Reshaping a minibinder against a glycosyltransferase-like protein

Our site had a distinctive phenylalanine, set on a target strand with its backbone available for pairing and its ring available for packing. The target was a glycosyltransferase 2-like domain-containing protein from Lachnospiraceae. Every structure and outcome here came from computation, and none from an experiment.

The target sequence was: MGIQSCMDNSKSNVKLSVCLLTFNHEKYIRQCMDSFFKQEVDFDMEILVGDDCSTDKTVEILESEYGESINLYKRESNVGLCANMYDLFMKARGEYVFLFSGDDYLYGDDVWKRQVDFLENNNDYFSVSARKLHYNQVKQIFIGGG

The starting binder, 65 residues long, was: QHPPFIILWIRKGLTEKRIRRLARNVGEQVAEKFGLSPEEEAEAERLMAKRLMEVKAELERERRQ

Here is the predicted structure of the unmutated complex.
Amino acid sequence: MGIQSCMDNSKSNVKLSVCLLTFNHEKYIRQCMDSFFKQEVDFDMEILVGDDCSTDKTVEILESEYGESINLYKRESNVGLCANMYDLFMKARGEYVFLFSGDDYLYGDDVWKRQVDFLENNNDYFSVSARKLHYNQVKQIFIGGG
Amino acid sequence: QHPPFIILWIRKGLTEKRIRRLARNVGEQVAEKFGLSPEEEAEAERLMAKRLMEVKAELERERRQ
């Protein structure tokens, strides 16, 4: 189990869709992506990347170093954060959707597993956000139950 | 300061009420990260809610098929 290619025809069995927004993130994108591959999960997942027409090396890095592990959608022009984000939502097939930006990174190896486990064990919640991963597990932002 | 832009949610079983709460939270976090005005934040929230309602309808159609 783990990250699946975006070309996998078993999309309906995907537990987690990671929706990553990128724009001119050449200085950050390796740290971002490397932090994704540190995550230890016991479910199938996919990584969808929406690039908002970067003019630096962001796309080159994504394609050459990570292309086998992601589904990259390159915008023909800069369409802005909201449009880029909503396009990814249409393509996501996971039971859970995780939204992230390419200028950030995950700390630790269990962020995705802990958040998915939380929602699966707490049926009256439907979303979770983290603010300080190394000080808080999932403590502040609960929508629906809290 | 810019808190992490991290949101995870379950895609199935979203009700209209949950969608509006999720859209508000997303709008607030996007506004904080990118410094949006209250008007821009409200518009992002409305668009997110609209989009999530469309996804909900699409999933319901797939189930009925």

That phenylalanine was F126. The binder's single strand paired with it and with the target's V128, E95, V97 and L99, while two binder helices lay against the target helix running from L81 to M90. Each round altered the best design so far, which I'll call the baseline.

We began with I10->K, on the binder's strand, where isoleucine touched the target's E95, Y96 and F126. The mutation was predicted to improve binding and entered the baseline. Lysine kept the Y96 and F126 contacts and the backbone pairing. Its positive charge may have suited the nearby acidic residues, although no salt bridge appeared.

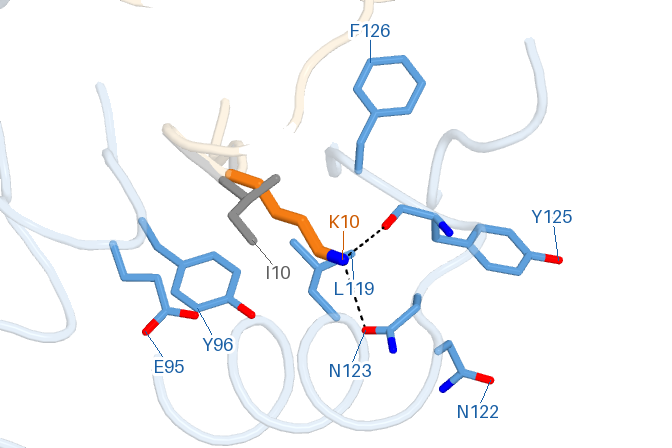
I10->K near the target's E95, Y96 and F126, with the old side chain gray, the new one orange and target residues blue. Here and below, any dashes link polar atoms that lie close in one sampled model; the discussion ignores those that don't recur across predictions.

The next round combined P3->H and I6->W. The loop proline had no lasting contact, and the strand isoleucine touched the target's F98, F100 and A130. The computed verdict was an improved binder, and both mutations were kept. Histidine met the target's K132, while tryptophan added Q115, V128 and S129. The larger ring plausibly filled more of that surface, but neither change was tested alone.

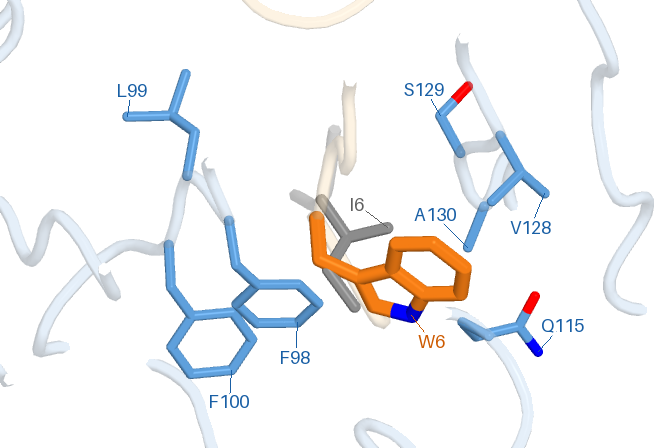
I6->W among the target's F98, F100, Q115, V128 and A130.

Then came R51->F, in the second helix. Arginine lay against the target's Y86, F89 and M90, with a hydrogen bond to the Y86 backbone and a salt bridge to D87. The change greatly increased predicted affinity and joined the baseline. Phenylalanine gave up those polar bonds but kept the packing, suggesting that this greasy patch preferred a ring to a charge.

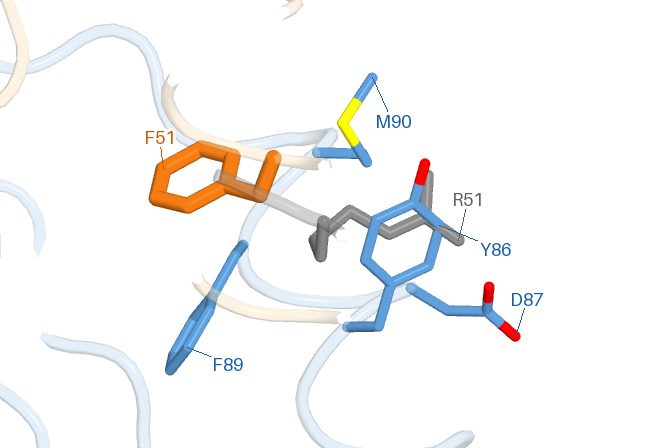
R51->F beside the target's Y86, D87, F89 and M90.

With I7->L we returned to the strand, where isoleucine touched the target's L99 and S129. The mutation was predicted to impair binding, so the baseline stood. Leucine made the same contacts, leaving no local explanation, though isoleucine's branching generally suits a strand better.

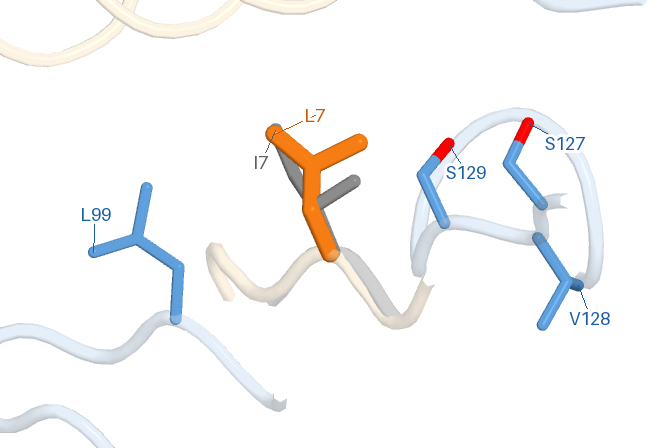
I7->L near the target's L99 and S129.

R11->K and F51->T came together. Just past the strand, arginine hydrogen-bonded to the backbone of the target's R93 and G94, while F51 covered Y86, F89 and M90. The modelled verdict was a badly impaired binder, and both were dropped. Lysine traded those bonds for one to the target's A92, and threonine reached only Y86. Either loss could have been responsible.

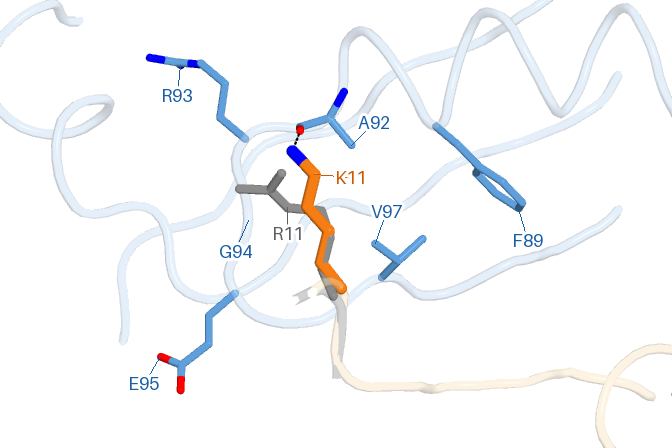
R11->K near the target's A92, R93, G94 and V97.

K10->E altered the lysine resting on the target's Y96 and F126. It sharply decreased predicted affinity and was discarded. The binder shifted, and glutamate lost both Y96 and the backbone pairing with F126. With lysine ahead of isoleucine and glutamate far behind lysine, I would infer that the target's nearby E95 and D124 favored positive charge.

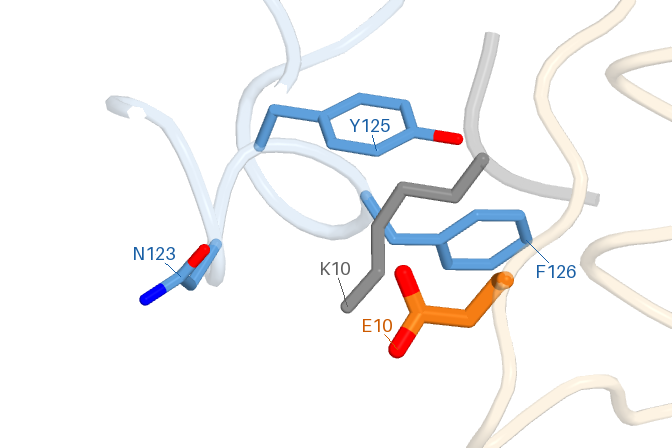
K10->E beside the target's N123, Y125 and F126.

Next were L8->D and W9->L, in mid-strand. Leucine nestled among the target's F98, Q115, V116, L119 and V128, and tryptophan among F89, V97, L99 and S127. The pair was predicted to impair binding severely and was not kept. The binder adopted a different pose, with aspartate only grazing S127 and the new leucine making no lasting contact. Burying a charge and removing a large ring could each have been costly.

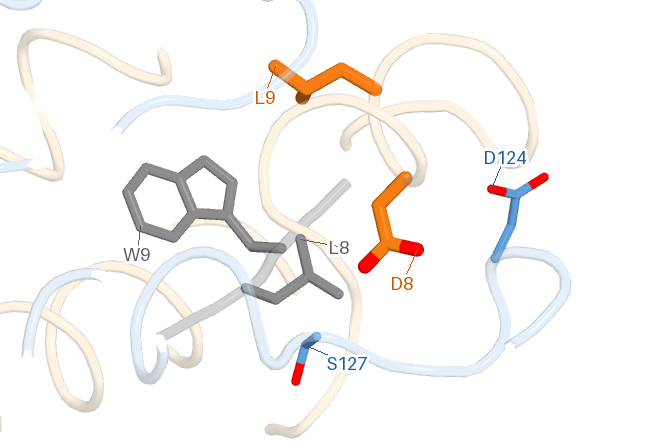
L8->D and W9->L, with the target's D124 and S127.

N25->T and L36->N followed. The first-helix asparagine touched the target's I143, and the loop leucine touched L81. The computed verdict was an impaired binder, leaving the baseline unchanged. Threonine still reached I143, but the new asparagine only brushed L81. Weaker hydrophobic contact was one possible cause, though the mutations were not separated.

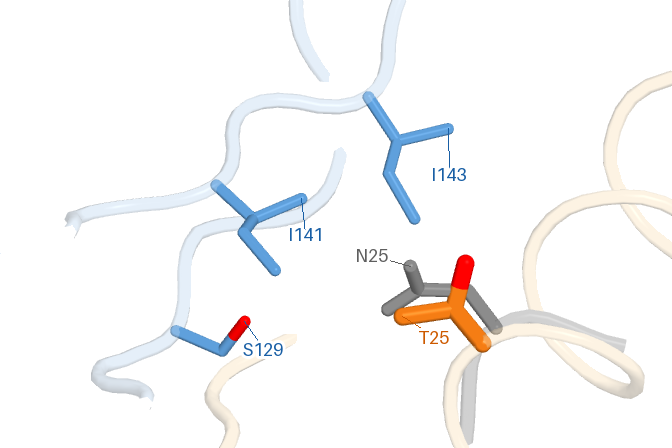
N25->T near the target's S129, I141 and I143.

Another round paired L8->N, in the pocket around the target's F98, with E43->R, where a second-helix glutamate touched the target's C82. Together they greatly decreased predicted affinity and were set aside. The binder shifted and arginine lost C82. Asparagine hydrogen-bonded to the target's Q115 but gave up V116 and L119, perhaps a poor trade in a largely nonpolar pocket.

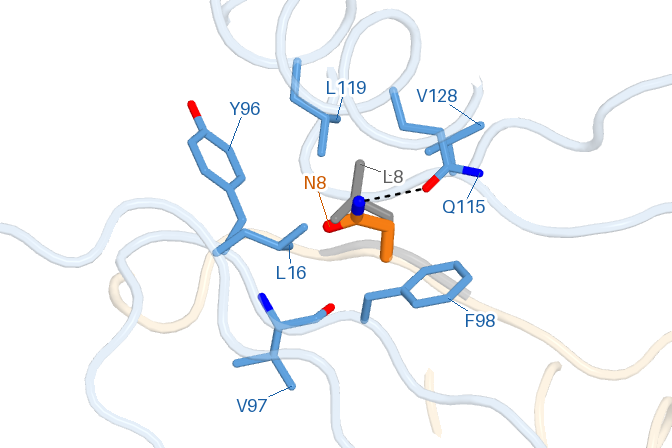
L8->N among the target's F98, Q115, L119 and V128.

M48->Y replaced a second-helix methionine that rested on the target's F89. It was predicted to impair binding heavily, and methionine stayed. Tyrosine met the target's C82 and M85 instead, and contacts elsewhere rearranged. The rigid ring probably could not fit where the flexible chain had.

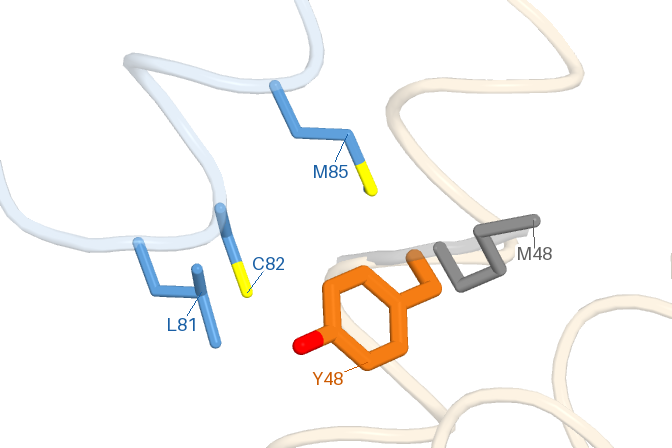
M48->Y beside the target's L81, C82 and M85.

F5->W changed a loop residue touching the target's L99. The modelled verdict was a roughly equivalent binder, so the baseline held. Tryptophan added contact with the target's R131 and a backbone hydrogen bond to D104, while the binder's K33 lost its salt bridge to D103. Gains and losses may have cancelled.

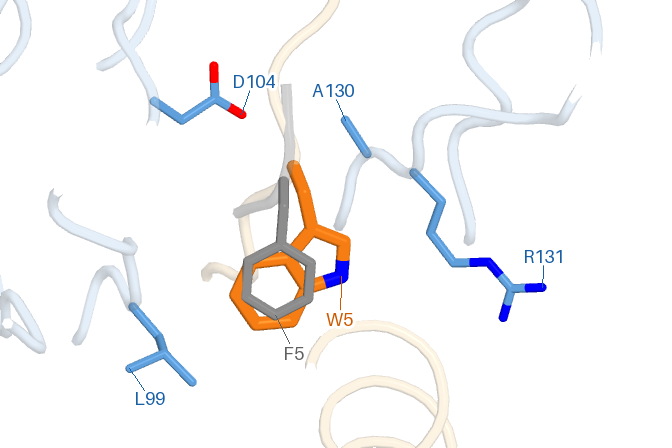
F5->W near the target's L99, D104 and R131.

E28->A concerned a first-helix glutamate with no persistent target contact. The change left predicted affinity about the same and was not adopted. Alanine also stayed clear of the target, which likely explained the indifference.

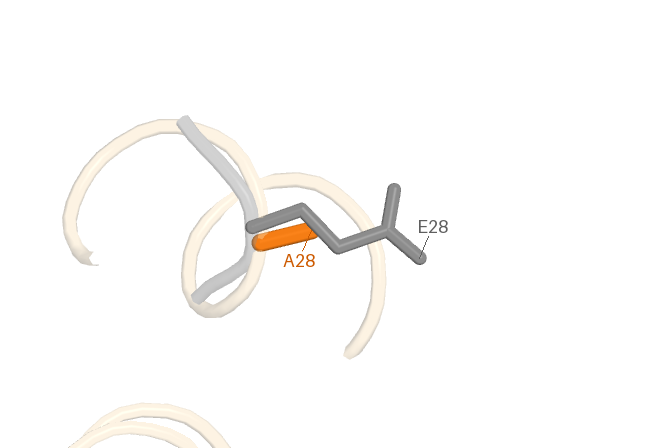
E28->A, with no target residue close enough to draw.

R18->K and A44->D altered both helices. Arginine touched the target's F126 and hydrogen-bonded to the D124 backbone, while alanine skimmed C82 and M85. The pair was predicted to impair binding and was dropped. Lysine kept F126 but lost the hydrogen bond, and aspartate pressed against C82. The missing bond or the charge beside a nonpolar surface might have been to blame.

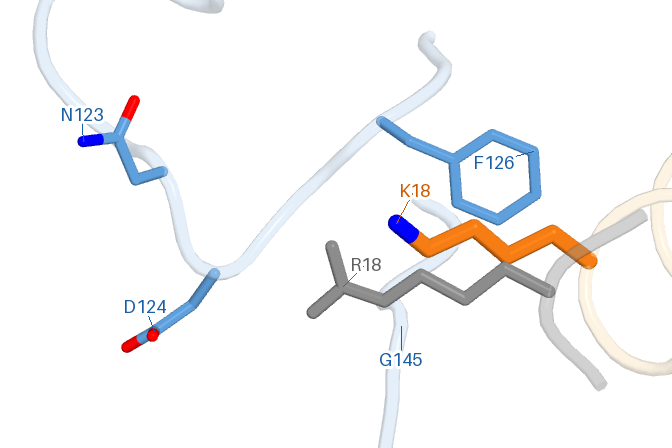
R18->K near the target's D124 and F126.

F34->L and F51->L each replaced a helical phenylalanine, the former touching the target's L81 and S101, the latter Y86, F89 and M90. The computed verdict was an impaired binder, and both rings stayed. The binder's L34 lost contact, while L51 left M90 and picked up C82 and M85. Being hydrophobic was apparently not enough at one or both positions.

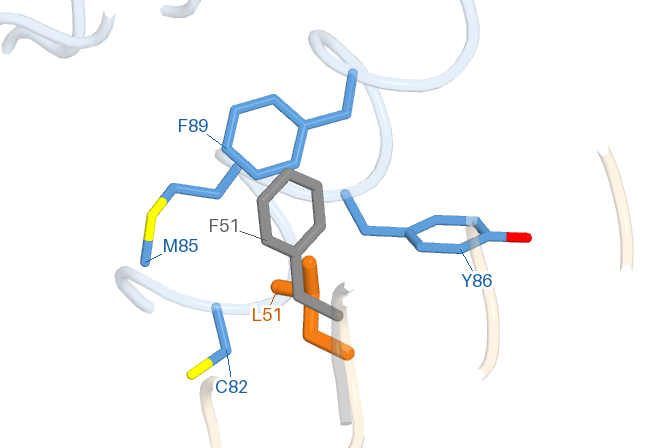
F51->L among the target's C82, M85, Y86 and F89.

L8->W revisited the F98 pocket, alongside K33->E, where a first-helix lysine formed salt bridges with the target's D103 and D104. The combination steeply decreased predicted affinity and was discarded. Tryptophan reached the target's L16 and W112 but lost L119, and glutamate sat near the like-charged D104. Crowding, repulsion or both could have explained it.

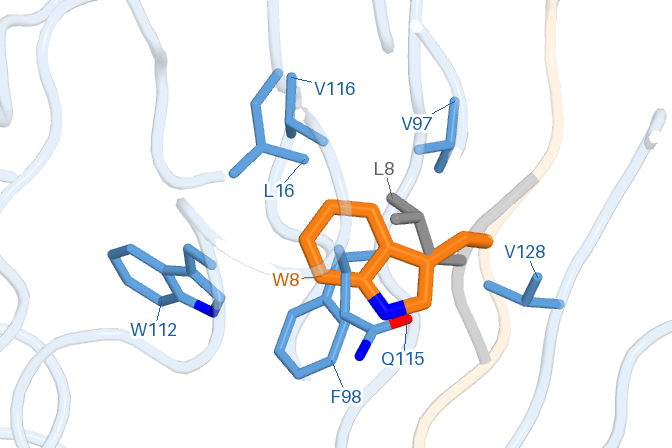
L8->W among the target's L16, F98, W112 and V116.

E40->I changed a second-helix glutamate that only grazed the target's C82. It was predicted to impair binding, and the baseline remained. Isoleucine found no stable contact. Some distant contacts rearranged, but they offered no clear explanation.

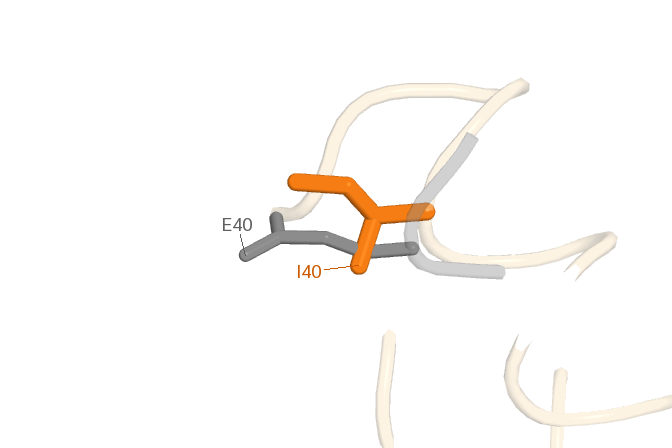
E40->I, with no target residue near enough to be shown.

The best design therefore carried P3->H, I6->W, I10->K and R51->F. It was predicted to bind far better than the start, with a confidently modelled interface.

Its sequence was: QHHPFWILWKRKGLTEKRIRRLARNVGEQVAEKFGLSPEEEAEAERLMAKFLMEVKAELERERRQ

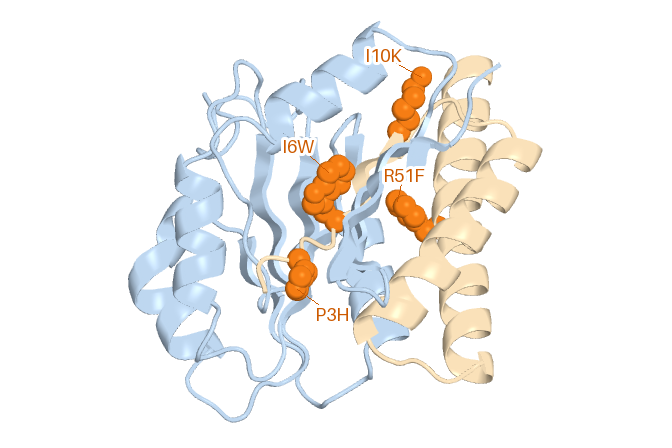
The final complex, with the target pale blue, the binder pale orange and the side chains that differ from the start as orange spheres.

So what did this target want? The predictions favored a binder strand paired with the target's backbone on both sides, carrying W6 against F98 and F100, isoleucine rather than leucine at 7, L8 in the nonpolar pocket, W9 by F89 and V97, and a positive K10 beside F126. On the helices they favored an aromatic F51 over the target's Y86, F89 and M90, and a flexible M48 next to it.

They also supported keeping the binder's R11 and R18 for hydrogen bonds to the target backbone, K33 for the acidic D103 and D104, and F34 and L36 against L81. That evidence came from paired mutations, as did the evidence for positions 6, 8 and 9, so it was less certain. Positions 5 and 28 tolerated the changes tried. The clearest things to avoid were glutamate at 10 and tyrosine at 48, followed by polar or oversized residues at 8 and giving up the ring at 51.